Designing a nanobody against a YfiR family protein

An arginine on one of the target's helices holds out a positive charge beside a patch of aromatic and aliphatic side chains. The target is a YfiR family protein from Rhodocyclaceae, and the binder is a nanobody. Nothing here is measured: the structures are computed, and the effect of each edit is inferred from them.

Target sequence: MRPASLFRRLLCASAAVFAAAAGAQAQQVPEHDLKAAFIYNFVQFTQWPKDTLKGPSLTVCASQGSALYMALQAVSGKVVNERRIVLLPLADANAGDCQVVVATEGDRPRVAAIRRASEGGAVLTVTDDADLIREGMMIGMAVDAGRMSFIVDNTRAGRAGLVISSRLLRLAKSVQ

Starting binder: EVQLVESGGGLVQAGGSLRLSCVASGITIESEIMAWYRQPPGNERDWVATIVYDFTLYADSVKGRFTVSRDNAKNTLYLQMNSLEPEDTATYYCWDYQKNIWGQGTLVTVSS

Here is the predicted structure of the unmutated complex.
């Protein structure tokens, strides 16, 4: 009897155990898909001044190439408050044409430009970097202990002419 | 006290349908982020679906076959499961996202 046959059987059994354990990995809600779902609801529960909405669309802008932009594809084309959501790549030149601007951590160097482009227009500024709220973003989304929450600067939103429903504010971790 | 109670599980043949219910007490589900998870035998809990007000999210494995919904008057979350496959065999749990509260689960067995 060759000892190699017993050794091969033990190795095969060990490999099967490792393969089974690897297949047991729990699946969780994709973080960026959940953020996109929150952004959809930010649109649904925010009112823009009537004179700032033209045509049949509500434009959401985010940095093309970010994971959040890809997740926002699921929001694009949905009709909310009689307007179709349109997702566009964020660029400095078009930020003033957006009803929602979504800034990520990679956008920190241009947050001042985003604020300037959104001044005088009612633009809901949203970030998934909670520190950017201190830079003048109206809504910050954050993950804490594996759960997502958001905070709202409702005073700043109000000064921009935006009205955020109390239904959304009740879900917020904090409101100022 | 917040409680979530699932029901509607059972044995079903492949290709069949089931509707699961999750009755909530101590919360108002209309204002909660709610989810369905499942635990296949010998595995960890896997995400199935989440509902955030009017927006629904689905795992790729169930997209197009499962539908999450709620009845606010009954304070009940539903999972409609169509075109069931043996791989859908699991204990199904509802979950309140913000409060991190789980139900006790309902077993779904899909036979080939």
């Amino acid at each position: 009897m060759r000892p190699a046959s017993l050794f091969r059987r033990l190795l095969c059994a060990s490999a099967a155990v490792f393969a089974a354990a690897a297949g047991a990995q729990a699946q969780q809600v994709p973080e960026h898909d959940l953020k996109a779902a929150f952004i959809y609801n930010f649109v649904q529960f925010t009112q823009w001044p009537k004179d700032t909405l033209k045509g049949p669309s509500l434009t959401v802008c985010a940095s093309q190439g970010s994971a959040l932009y890809m997740a926002l594809q699921a929001v694009s084309g949905k009709v909310v408050n009689e307007r179709r959501i349109v997702l566009l790549p964020l660029a400095d030149a078009n930020a003033g044409d957006c009803q929602v601007v979504v800034a990520t951590e990679g956008d920190r160097p241009r947050v001042a430009a985003i604020r300037r482009a959104s001044e005088g227009g009612a633009v809901l500024t949203v970030t998934d970097d909670a520190d950017l709220i201190r830079e003048g973003m109206m809504i910050g989304m954050a993950v804490d202990a594996g759960r997502m929450s958001f905070i709202v600067d409702n005073t700043r939103a109000g000064r921009a002419g935006l009205v955020i429903s109390s239904r959304l504010l009740r879900l917020a971790k904090s409101v100022q | 006290e917040v409680q979530l109670v699932e029901s509607g599980g059972g044995l079903v043949q492949a290709g069949g349908s089931l509707r699961l219910s999750c009755v909530a007490s101590g919360i108002t589900i209309e204002s909660e982020i709610m989810a369905w998870y499942r635990q296949p035998p010998g595995n960890e809990r896997d995400w199935v679906a989440t509902i955030v007000y009017d927006f629904t999210l689905y795992a790729d494995s169930v997209k197009g076959r499962f539908t999450v919904s709620r009845d606010n008057a009954k304070n009940t979350l539903y999972l409609q499961m169509n075109s069931l496959e043996p791989e859908d065999t699991a204990t199904y749990y509802c979950w309140d996202y913000q409060k991190n509260i789980w139900g006790q689960g309902t077993l779904v067995t899909v036979s080939s």

Numbering runs sequentially along each chain, with no antibody scheme. At the start, the binder's CDR1 and CDR2 loops face the target's helices, with binder E30 salt-bridged to that arginine, R167. CDR3 meets a target strand, and the framework holds the target loop from A26 to P30. Each step edits the baseline, the best binder so far.

In the binder, V52 rests on the target's A37 and F38, Y97 on its L34, R147 and M148, and N100 grazes its R147. Is the V52N/Y97L/N100M variant predicted to bind more tightly than the baseline? No, predicted binding is far weaker, and the baseline stays. No reliable pose emerges. Polar asparagine may suit the nonpolar surface under position 52 poorly, but the three edits cannot be separated.

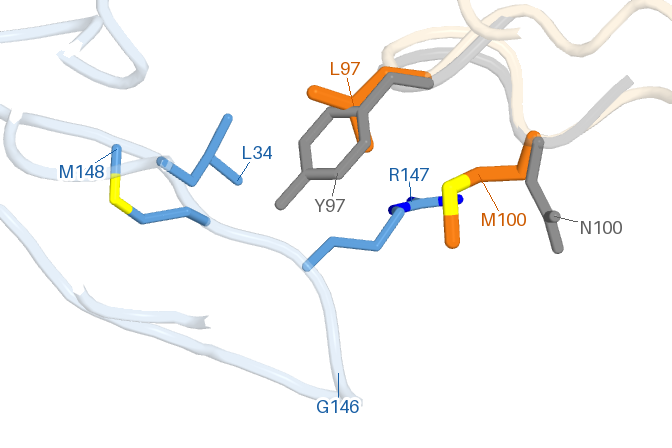
Y97L and N100M overlaid on the baseline pose near target L34, R147 and M148, with old side chains gray, new ones orange and target residues blue. Only one of the repeated predictions is pictured each time, with dashes for its possible hydrogen bonds; the description keeps to bonds found in a majority of the models.

Binder Y53 packs against target N41, F45 and L171, binder F55 against target A37, Y40, A74, V75 and K78, and binder L57 against target D33, L34 and A37. Does Y53V/F55L/L57R weaken or strengthen the modelled grip? It weakens it greatly and is dropped. The model cannot place this binder with confidence. Removing two rings while adding a charge probably costs CDR2 much of its packing.

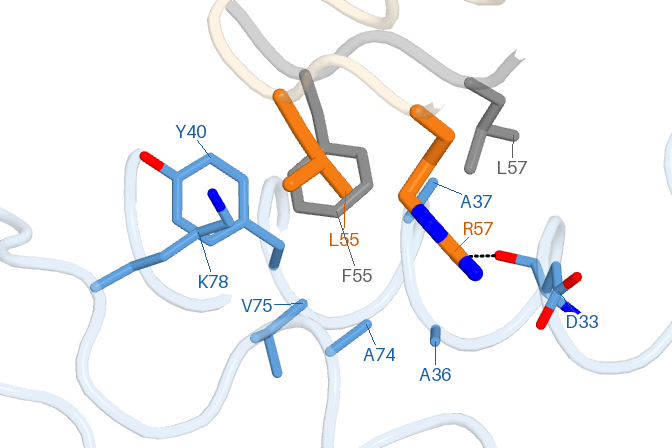
F55L and L57R near target D33, A37, Y40 and K78.

Binder T50 just brushes target V29, L57 lies on the helix bearing target L34, and Y97 hydrogen-bonds to the backbone of target M148. If T50V/L57T/Y97W were made, would you expect a stronger or weaker binder? Much weaker, by prediction, so the baseline stands. V50 packs on target V29, but T57 hardly reaches the helix, and W97 keeps target L34 while losing the strand. Framework contacts with the target loop also shift. Together, these losses plausibly outweigh the added packing.

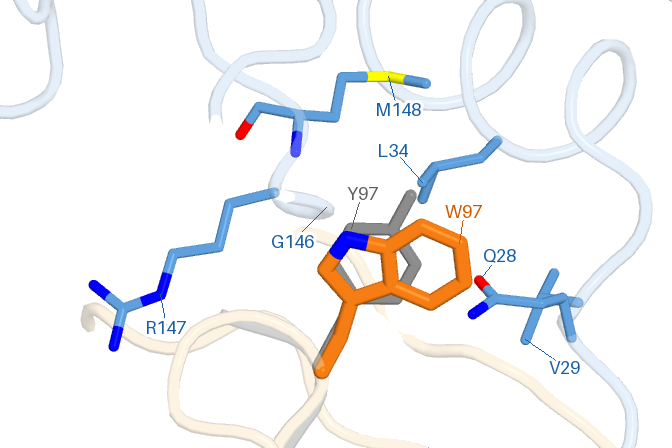
Y97W near target L34, R147 and M148, with the old binder overlaid on the new pose.

Say we engineer V52R/Y97F/Q98A, where V52 sits on target F38, Y97 on target M148, and Q98 touches target L171 and bonds through its backbone to target R147. Is the prediction a gain, a loss or no real change? A large loss, with no dependable pose, and the edits are discarded. A long, charged arginine may fit badly where valine sat, though the CDR3 edits could also be responsible.

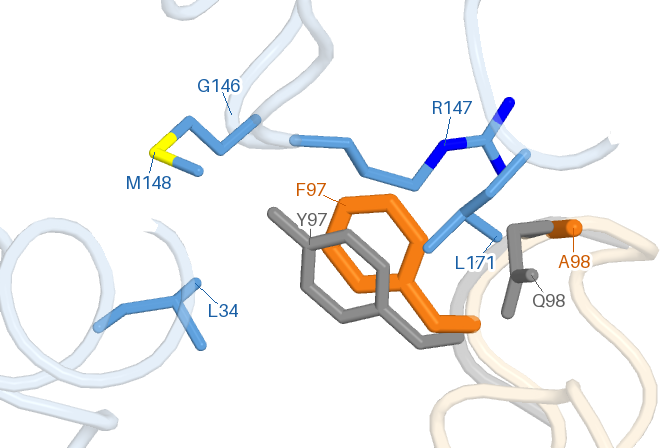
Y97F and Q98A overlaid on the baseline pose near target L34, R147, M148 and L171.

Binder Y97 reaches from target L34 across to R147 and M148. With Y97V alone, is binding predicted to be tighter? Yes, and Y97V enters the baseline. V97 packs on target R147 and hydrogen-bonds to it through the backbone, and binder W95 now packs there too, although CDR2 loses a little helix contact. Valine is small and favors extended backbones, which may let CDR3 settle against the strand.

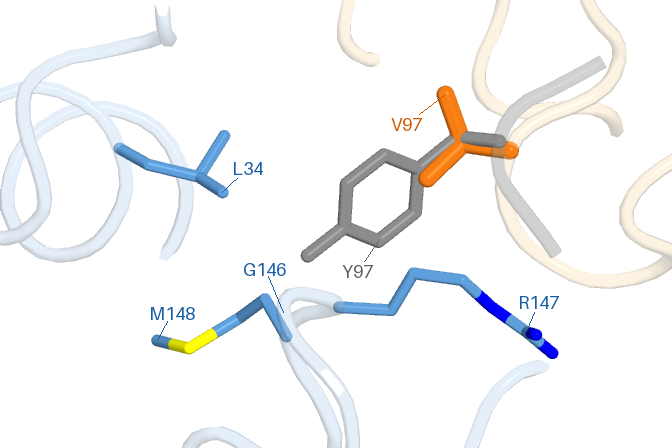
Y97V near target L34, G146, R147 and M148.

Binder S31 in CDR1 skims target L171, while W95 leans on target R147. What does S31R/W95Y do to the computed grip? It weakens it sharply, and neither edit is kept. R31 lands close to the like charge of target R170, and Y95 scarcely meets target R147. Repulsion and lost packing are both plausible causes.

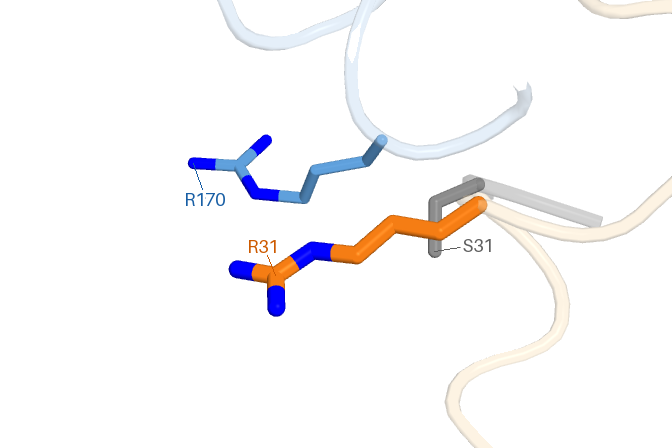
S31R near target R170.

Binder E30 pairs with target R167, F55 lies against target A37, Y40, V75 and K78, and W95 covers target R147. Would E30S/F55H/W95V make a stronger or weaker binder in the model? A far weaker one, so the baseline is unchanged. The pose becomes uncertain. A negative charge and two large nonpolar surfaces go at once, and any of them could matter.

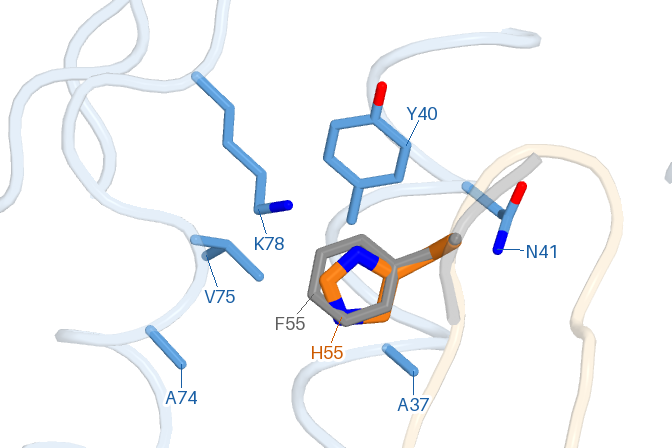
F55H near target A37, Y40, V75 and K78.

Say we make only S31A, at the serine that lightly touches target L171. Should we expect a gain, a loss or no real change? No real change is predicted, and the baseline keeps its serine. Alanine makes the same glancing contact, suggesting that the hydroxyl contributes little.

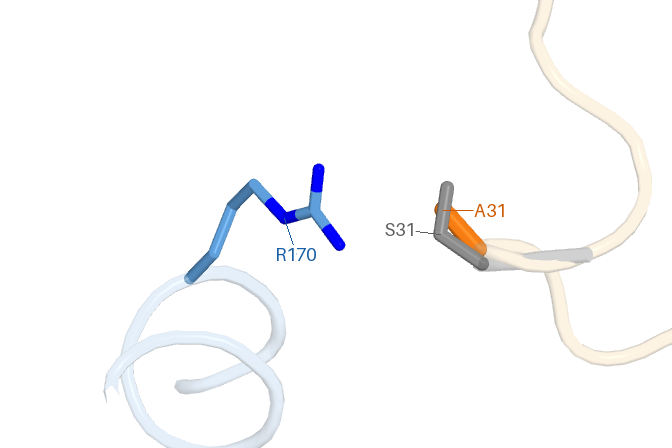
S31A near target R170.

The ring of binder F55 nestles among target A37, Y40, V75 and K78. Does F55K give tighter predicted binding? No, it is far weaker, with no trustworthy pose, and the edit is dropped. Here a single edit is responsible. Lysine probably fails to replace the ring's broad packing, and it would bring a positive charge near target K78.

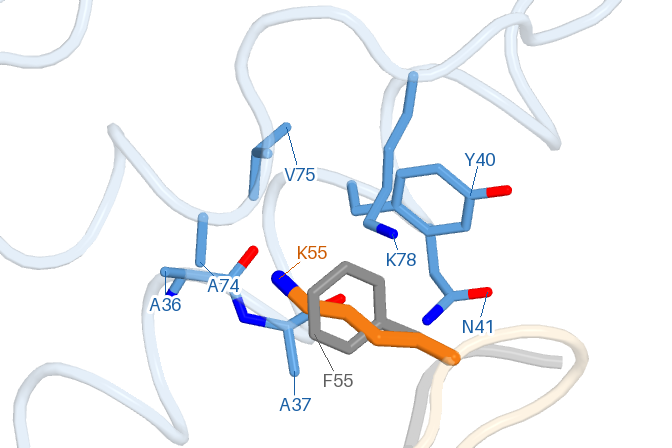
F55K overlaid on the baseline pose near target A37, Y40, V75 and K78.

Binder Y53 lies on target N41, F45 and L171 and hydrogen-bonds to the backbone of target R167. Does Y53K loosen or tighten the predicted grip? It loosens it drastically, so the baseline holds. The model finds no convincing placement. This largely nonpolar patch, bordered by an arginine, seems a poor home for a flexible, positive side chain.

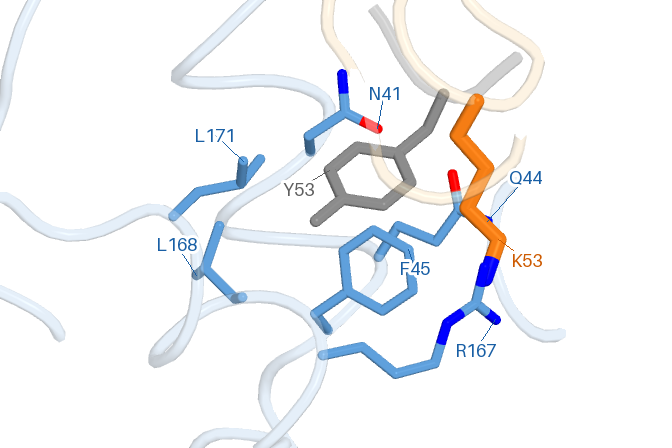
Y53K overlaid on the baseline pose near target N41, F45, R167 and L171.

The same two binder rings, Y53 by target F45 and F55 by target Y40, differ only by a hydroxyl. If Y53F/F55Y were made, would the binder be predicted stronger or weaker? Stronger, and both edits join the baseline. F53 gives up the hydrogen bond but keeps its packing and adds target R167. Y55 keeps its neighbors, and binder Q98 gains a hydrogen bond to the backbone of target L171. The rings seem to matter more than the lost bond, but the contacts do not show which edit helps.

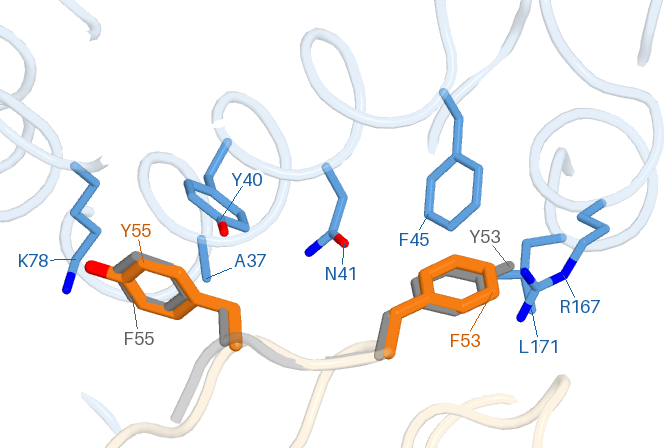
F55Y and Y53F near target Y40, N41, F45, K78, R167 and L171.

Say we introduce D54Y/A59L, where D54 now only grazes target N41 and Q44, and A59 grazes target Q27. Does the model show a gain, a loss or no real change? No real change, so neither is adopted. Y54 packs on target Q44 and F45 and hydrogen-bonds to target R167, while L59 packs on target Q27. The added contacts bring no predicted benefit, and the structure does not reveal why.

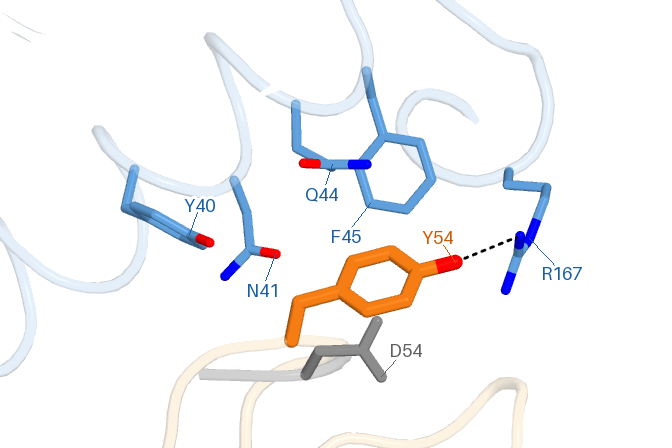
D54Y near target Q44, F45 and R167.

Binder I29 in CDR1 has no consistent contact with the target. Is the I29L variant expected to bind more tightly? No, predicted binding is essentially unchanged, and the baseline keeps I29. Leucine stays clear of the target too, which probably explains the indifference, although binder Y37 loses its hydrogen bond to target Q28.

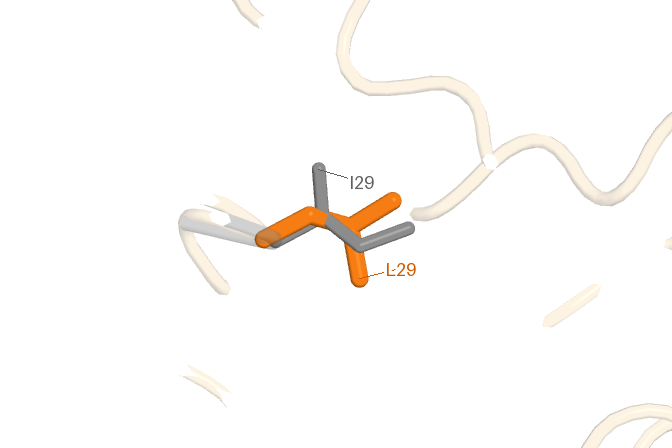
I29L, with the old binder overlaid on the new pose and no target residue near enough to draw.

Binder T50 brushes target V29 and L34, and Y55 packs among target A37, Y40, V75 and K78. Does T50V/Y55L weaken or strengthen the modelled hold? It weakens it and is set aside. V50 packs on target V29, but L55 no longer reaches target V75, and hydrogen bonds shift elsewhere. Leucine may fill the site less well than a ring, though T50V could share the blame.

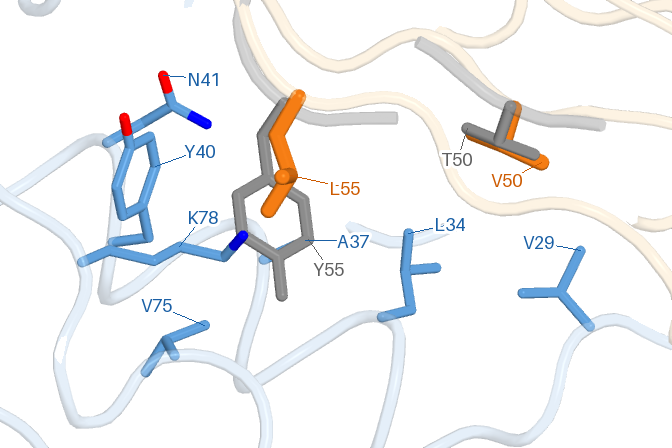
Y55L and T50V near target V29, A37, Y40, V75 and K78.

Binder S31 skims target L171, I33 packs on target F38 and L171, and Q98 hydrogen-bonds with target R147 and L171. Would S31D/I33P/Q98L yield a stronger or weaker predicted binder? Stronger, and all three edits are carried forward. D31 forms salt bridges with target R167 and R170, and P33 preserves the packing of isoleucine. L98 keeps the backbone bond to target R147 and packs on target F38, M148 and L171, while binder V97 now bonds backbone to backbone with target M148. Charge pairing and added nonpolar contact probably both help, but no edit is isolated.

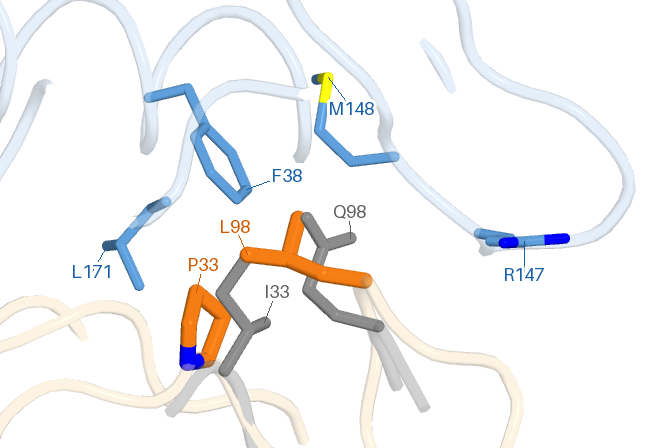
Q98L and I33P near target F38, R147, M148 and L171.

That variant is the best overall. It carries S31D/I33P/Y53F/F55Y/Y97V/Q98L, has a confidently modelled interface, and is predicted to bind far better than the starting design.

Final binder: EVQLVESGGGLVQAGGSLRLSCVASGITIEDEPMAWYRQPPGNERDWVATIVFDYTLYADSVKGRFTVSRDNAKNTLYLQMNSLEPEDTATYYCWDVLKNIWGQGTLVTVSS

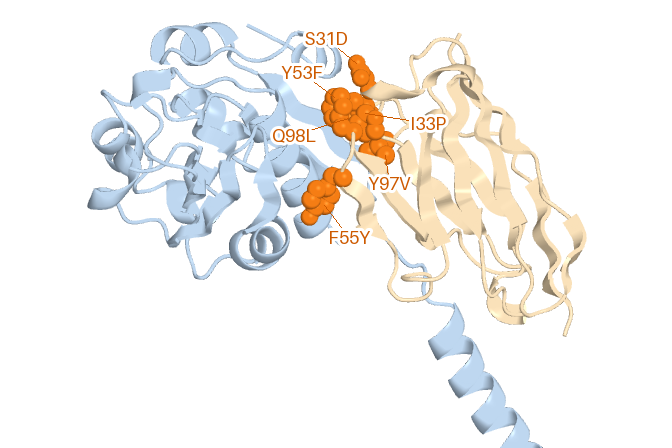
The whole final complex, with the target pale blue, the binder pale orange and side chains that differ from the start as orange spheres.

For this target, the predictions favor aromatic rings at binder positions 53 and 55, one against target F45 and L171, the other between target Y40 and V75. They favor compact valine at binder 97, beside the strand bearing target R147 and M148. With less certainty, since these edits came in groups, they favor acidic residues at binder 30 and 31 facing target R167 and R170, nonpolar residues at 33, 52 and 98 around target F38, leucine at 57 and tryptophan at 95. Framework residues Y37, E44, D46 and W47 hold the target loop but remain untested.

The predictions argue against lysine at binder 53 or 55, and more tentatively against arginine at 31, leucine at 55 or a bulky ring at 97. The edits tried at binder 29, 54 and 59 make little computed difference, even where they add contacts.